# Designing a nanobody against RaiA

Target, ribosome-associated translation inhibitor RaiA from the PVC group: MAIEVTMRHSDVRIESLKDYAEARMEKLQKRFPKVTSINIVIDVDAKKRMYMCEVVANRLGETAVGAKEFSESGKSVIDAAAARAERQLLKWRVKARKGSVRKQRAASVKNA

Starting nanobody, numbered sequentially along the chain: EVQLVESGGGLVQAGGSLRLSCVASGITLGGSLNAWYRQPPGNERDWVATIYNGRITYADSVKGRFTVSRDNAKNTLYLQMNSLEPEDTATYYCWDLDAEIWGQGTLVTVSS

Folding the sequences together gives this model.
């Protein structure tokens, strides 16, 4: 199990964001044990003061989950990317459970 | 109003110790990511240490010499600096991620 944090285009605030990002990804991995590794990339354009955060969660025997977000806040961009990845992981967990016993109306709701 | 105020800086001989304080007002430090940074004269601000969610991380240059702690009852972040070297001479700043603010800094001068 590995969490890799990549910081691009250095900003003095990015080093402390690394620790925040690691902690946030650890929470995600603990909630979804099938996640075997997480790569998180944080990039900043200091001129525009715009952060980008991309999360890729690899899963045992399943397609990776990806999420990418932009924000003017380093904390917010990490939170948003993590939340989007979490929603994707939850969607797949519900789908897998429905294929066994528990019934949700996910398959009957729509084709999306 | 939200403020961080650093204090405890001063002149100290190499090998000596200092304890810096950062008192927060208008925000609660507990639960937030807090960090210490420093700016050596004529140089960019550098990351020193982070405390978040029970985890503390240090820059390699200060590991084993500096210790971060936080007293939530006093809403105060501390930096204990031991075995000080002339290269530690800098203005030291504290940072709060949730509010995204800096303190005004406290100058530490380490003489040989």
């Amino acid at each position: 199990m590995a969490i890799e944090v990549t910081m691009r285009h250095s900003d003095v605030r990015i080093e402390s964001l690394k620790d925040y990002a690691e902690a946030r990804m650890e929470k995600l991995q603990k909630r979804f044990p099938k996640v075997t590794s997480i790569n998180i990339v944080i990039d900043v354009d200091a001129k525009k003061r715009m952060y980008m955060c991309e999360v890729v969660a690899n899963r045992l025997g399943e397609t990776a989950v990806g999420a990418k977000e932009f924000s003017e806040s380093g904390k917010s961009v990490i939170d948003a990317a993590a939340a989007r990845a979490e929603r994707q992981l939850l969607k797949w967990r519900v789908k897998a459970r429905k294929g066994s016993v528990r019934k949700q109306r996910a398959a009957s709701v729509k084709n999306a | 109003e939200v403020q961080l105020v650093e204090s405890g800086g001063g002149l100290v001989q190499a090998g000596g110790s200092l304890r810096l304080s950062c008192v927060a007002s208008g925000i609660t430090l507990g639960g937030s990511l807090n960090a210490w940074y420093r700016q050596p004269p004529g140089n960019e601000r550098d990351w020193v240490a982070t405390i978040y969610n029970g985890r503390i991380t240090y820059a390699d240059s200060v590991k084993g010499r500096f210790t971060v702690s936080r007293d939530n009852a006093k809403n105060t972040l501390y930096l204990q600096m031991n075995s000080l070297e002339p290269e530690d001479t800098a203005t030291y700043y504290c940072w709060d991620l949730d509010a995204e603010i800096w303190g005004q800094g406290t100058l530490v001068t380490v003489s040989s």

Every structure and outcome here is a computer prediction, not an experimental measurement.

## CDR2 and CDR3

Problem: The starting nanobody has no reliable placement on RaiA. What happens when it takes T to N at position 57, W to Y at 95 and L to I at 97?

Solution: The modelled interface improves, and this variant becomes the parent, the design that new mutations build on. N57 hydrogen-bonds to target D19, Y95 rests against target R13, and I97 packs against target Y20 and K75. The three mutations share the credit.

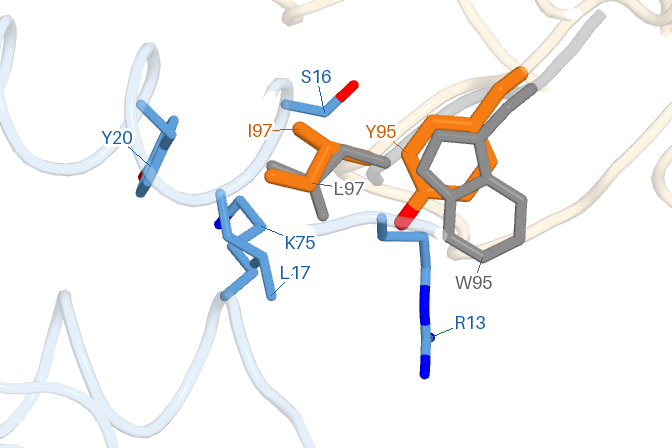
L to I at 97 and W to Y at 95 near target R13, Y20 and K75, with old side chains gray, new ones orange and target residues blue. The close-ups each come from a single predicted structure, whose polar contacts are dashed; some don't hold up in repeat predictions, and the text doesn't count them.

Problem: Binder Y52 lies against target Y20 and A23, Y95 against R13, and D98 forms a salt bridge with K75. What about Y to R at position 52, Y to W at 95 and D to N at 98?

Solution: The combination is predicted to be tolerated, without gain, so the parent stays. In a different pose, R52 bridges to target D19, E22 and E26, W95 contacts Y20 and K75, and N98 grazes K27. The new charge pairs may offset the lost contacts.

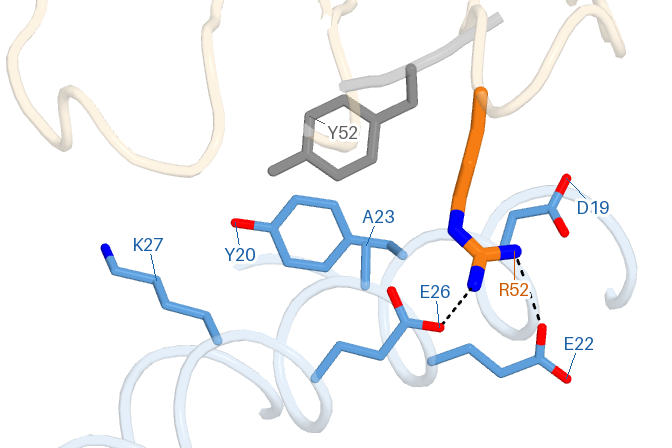
Y to R at 52 near target D19, E22 and E26.

## Around target S16 and D19

Problem: Binder A35 brushes target S16, while T50 packs against and hydrogen-bonds to target D19. How do A to G at position 35 and T to S at 50 fare?

Solution: Computed binding goes down sharply, and no dependable pose remains. Each mutation removes just a methyl group, suggesting that close packing or backbone rigidity matters here.

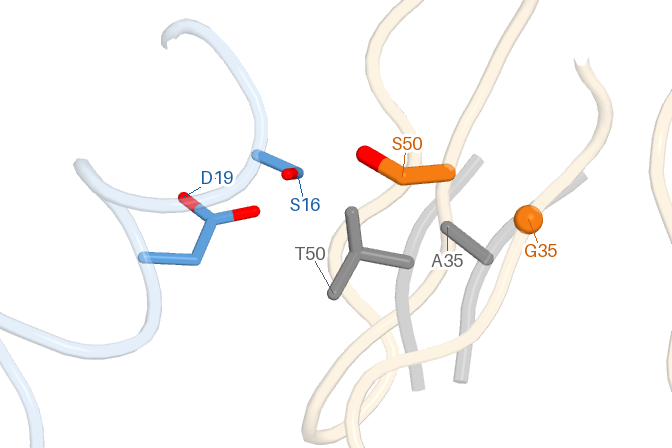
T to S at 50 and A to G at 35 near target S16 and D19.

Problem: The same two residues, together with Y52 on target Y20 and A23, now change differently. What follows from A to Y at position 35, T to Y at 50 and Y to R at 52?

Solution: This variant is expected to be a much weaker binder and cannot be placed reliably. R52 was tolerated in another combination, so crowding by the new rings is a plausible cause.

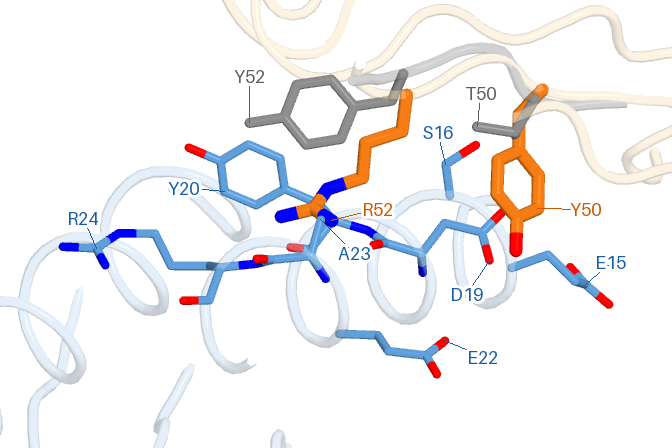
Y to R at 52 and T to Y at 50, overlaid on the parent's pose near target S16, D19 and Y20.

## CDR3 beside target Y20 and K75

Problem: Binder I97 packs against target Y20 and K75, and D98 pairs with K75. What do I to G at position 97 and D to Q at 98 do?

Solution: The modelled interface deteriorates badly, leaving the pose uncertain. Glycine has no side chain to pack and glutamine no charge, so either loss could contribute.

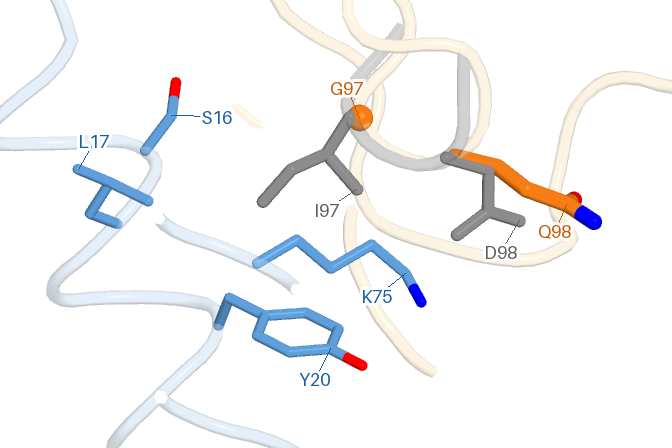
I to G at 97 and D to Q at 98, overlaid on the parent's pose near target Y20 and K75.

Problem: Unlike I97, binder G31 and A99 make no consistent target contact. What about G to N at position 31, I to A at 97 and A to G at 99?

Solution: These mutations are predicted to be very damaging, with no settled pose. Alanine probably cannot fill isoleucine's space, though exchanging glycines may also reshape the loops.

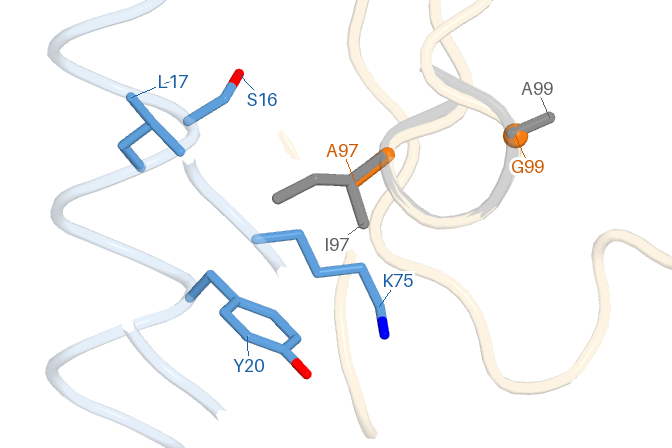
I to A at 97 and A to G at 99, overlaid on the parent's pose near target Y20 and K75.

Problem: Binder E100 hydrogen-bonds to target S73, near I97's contact with K75. How do I to N at position 97 and E to Q at 100 fare?

Solution: Computed binding falls steeply, and the placement becomes unreliable. Asparagine's polar amide likely suits Y20's ring and K75's carbon chain poorly, although Q100 may contribute.

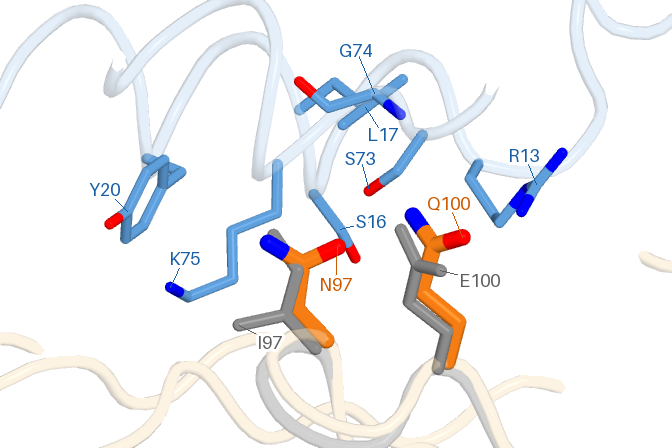
E to Q at 100 and I to N at 97, overlaid on the parent's pose near target Y20, S73 and K75.

## CDR2 and the acidic helix face

Problem: Binder R55 forms salt bridges with target E22 and E26, and N57 hydrogen-bonds to target D19. What follows from R to N at position 55 and N to T at 57?

Solution: The pair is predicted to impair binding severely, and no clear pose emerges. Removing a positive charge opposite this acidic patch is probably costly, and threonine may not reach D19.

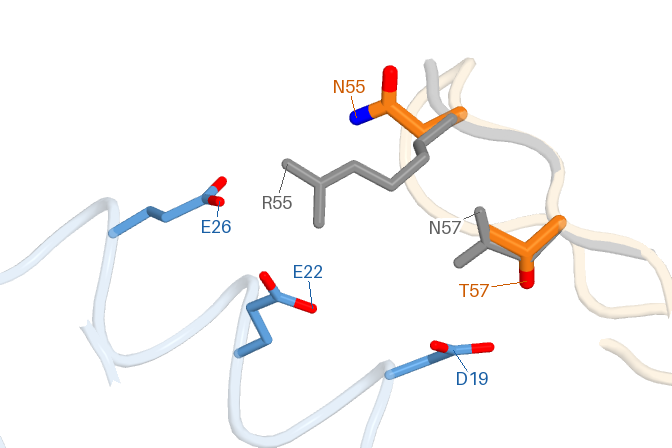
R to N at 55 and N to T at 57, overlaid on the parent's pose near target D19, E22 and E26.

## CDR3 and the neighboring loops

Problem: Binder A35 grazes target S16, Y95 rests on R13, and D98 pairs with K75. What about A to Q at position 35, Y to Q at 95 and D to W at 98?

Solution: A far weaker binder is expected, with no trustworthy placement. Lost aromatic packing at 95 or added bulk at 35 or 98 could each be responsible.

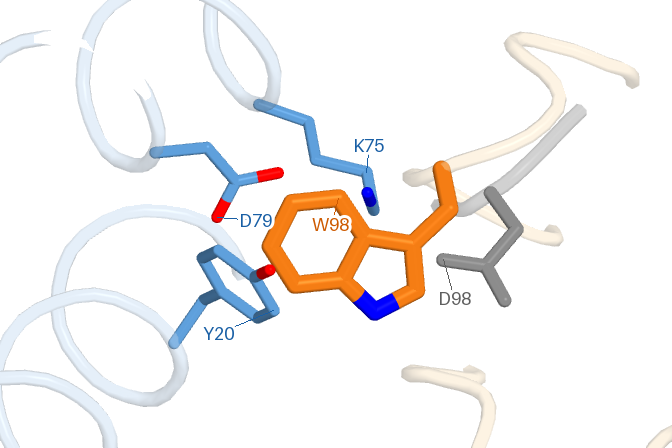
D to W at 98, overlaid on the parent's pose near target Y20, K75 and D79.

Problem: Binder I56 has no steady contact, whereas I97 and D98 both meet target K75. What do I to T at position 56, I to A at 97 and D to N at 98 do?

Solution: The modelled interface deteriorates greatly and loses its defined pose. N98 appeared in a tolerated variant, so suspicion falls more on A97, though T56 is not cleared.

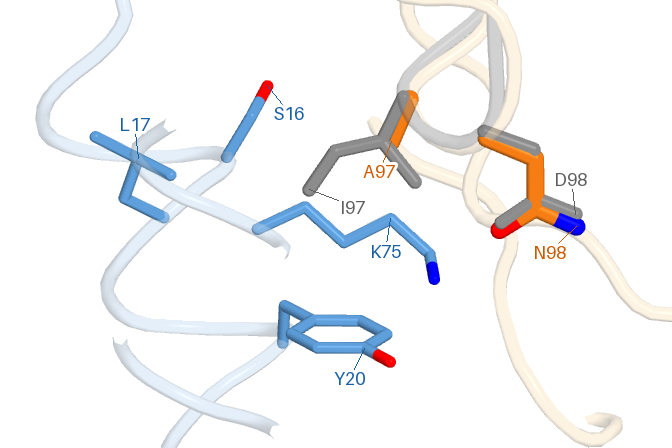
I to A at 97 and D to N at 98, overlaid on the parent's pose near target Y20 and K75.

Problem: Binder N53 lightly touches target A23 and K27, while I97 sits against Y20 and K75. How do N to Q at position 53 and I to Y at 97 fare?

Solution: Computed binding drops a long way, with no convincing pose. Smaller, polar and now larger replacements at 97 all accompany heavy losses, suggesting a shape-specific fit, although none is tested alone.

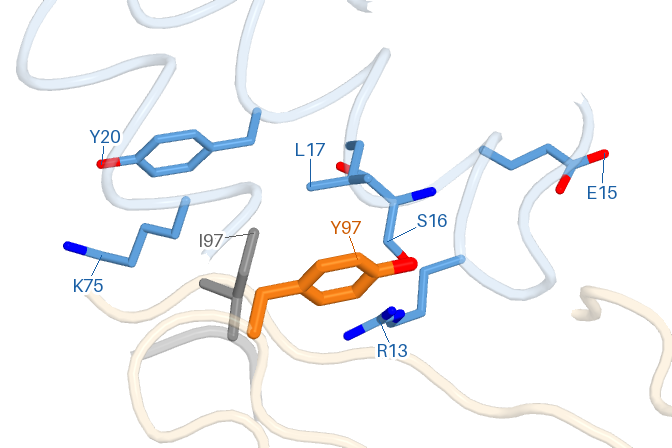
I to Y at 97, overlaid on the parent's pose near target L17, Y20 and K75.

Problem: Binder R55 pairs with target E22 and E26, and Y95 packs against target R13. What follows from R to S at position 55 and Y to I at 95?

Solution: The mutations are predicted to be highly damaging, and the pose is unresolved. Serine cannot form salt bridges, and isoleucine offers no flat ring to R13; either may explain it.

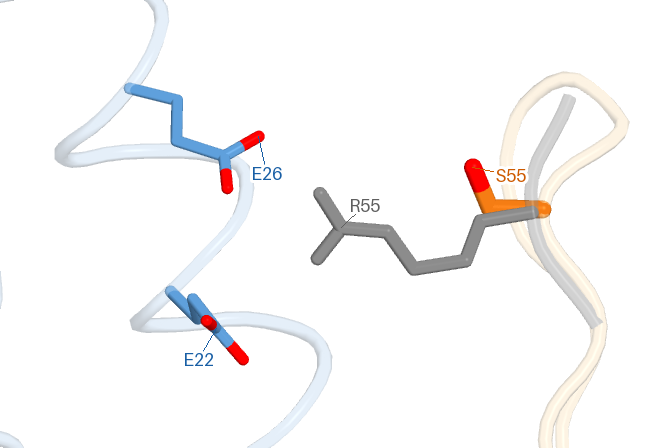
R to S at 55, overlaid on the parent's pose near target E22 and E26.

Problem: Binder A35 and Y95 touch target S16 and R13, respectively. What about A to G at position 35 and Y to W at 95?

Solution: Predicted binding is severely impaired, with no firm placement. G35 now features in two large losses, but W95 was tolerated only with other mutations and a different pose, so the cause remains open.

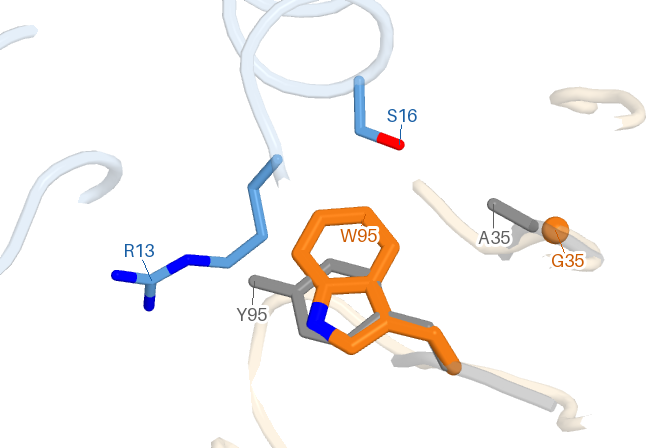
Y to W at 95 and A to G at 35, overlaid on the parent's pose near target R13 and S16.

## Polar contacts around target D19

Problem: Binder N57 hydrogen-bonds to target D19, and E100 to target S73. What do N to K at position 57 and E to N at 100 do?

Solution: The modelled interface improves greatly, and this variant becomes the parent. K57 forms salt bridges with target D19 and E22, N100 hydrogen-bonds to target R13, and binder R55 gains packing against A23. Lysine's reach and charge plausibly suit the acidic patch, though N100 may share the credit.

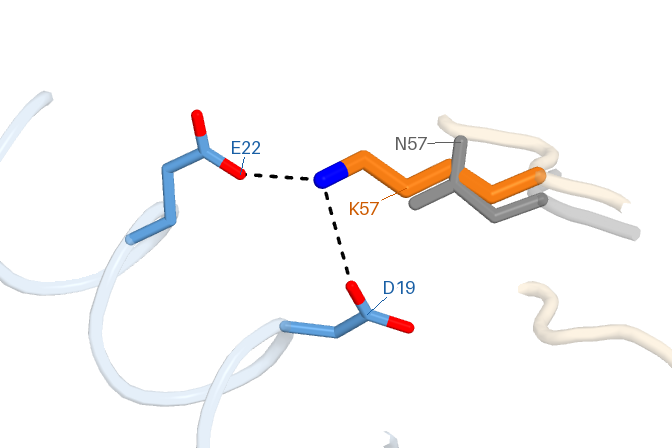
N to K at 57 near target D19 and E22.

Problem: Binder T50 packs against and hydrogen-bonds to target D19, while D98 packs against and pairs with K75. How do T to N at position 50 and D to T at 98 fare?

Solution: The pair is predicted to be advantageous and is carried forward. N50 keeps both D19 contacts and adds hydrogen bonds to target S16 and the E15 backbone. T98 retains only the packing on K75, while binder R55 gains packing and a salt bridge with D19. This richer network may outweigh the lost charge pair.

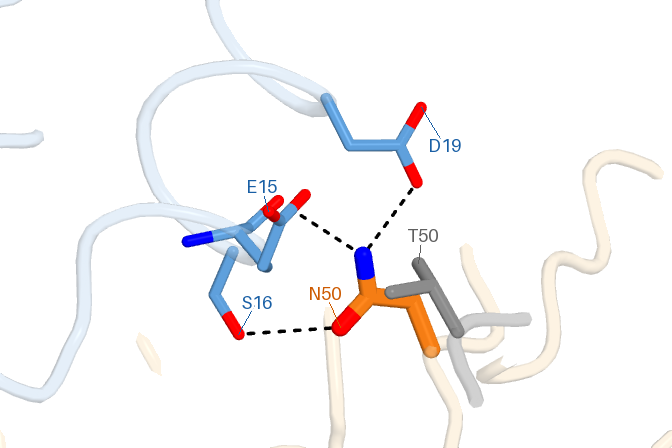
T to N at 50 near target E15, S16 and D19.

Problem: Binder N50 links target E15, S16 and D19, and Y52 lies against Y20 and A23. What follows from N to S at position 50 and Y to H at 52?

Solution: Computed binding goes down sharply, so the parent stays. The pose shifts: S50 holds no steady contact, while H52 packs against target E22 and A23 and hydrogen-bonds to E26. Serine is probably too short to sustain asparagine's network, though H52 may also contribute.

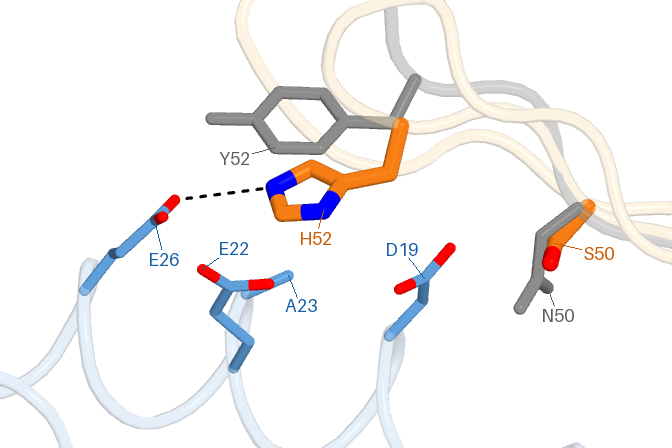
Y to H at 52 and N to S at 50, with the parent overlaid on the new pose near target D19, E22, A23 and E26.

## What RaiA asks of a binder

The best design carries N50, K57, Y95, I97, T98 and N100, has a confidently modelled interface, and is expected to bind far more strongly than the start.

Its sequence: EVQLVESGGGLVQAGGSLRLSCVASGITLGGSLNAWYRQPPGNERDWVANIYNGRIKYADSVKGRFTVSRDNAKNTLYLQMNSLEPEDTATYYCYDITANIWGQGTLVTVSS

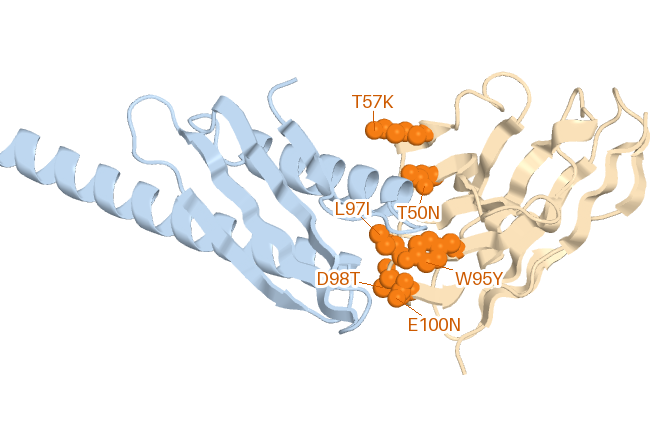
The whole final complex, with the target pale blue, the binder pale orange and side chains that differ from the start as orange spheres.

The predictions favor long, positive side chains at binder 55 and 57, facing target D19, E22 and E26, and an amide at 50 that bonds to E15, S16 and D19. They favor isoleucine at 97 against target L17, Y20 and K75, tyrosine at 52 against Y20 and A23, and tyrosine at 95 against R13 and S16. Neutral residues serve at 98 and 100, meeting target K75 and R13. Unchanged binder L33, Y37, R45, W47 and W102 complete the contact along target V12 to Y20.

The predictions disfavor variants that replace A35 or I97, remove the charge at 55, put serine or tyrosine at 50, or lose the ring at 95. Because every variant combines mutations, these preferences are inferences rather than isolated effects.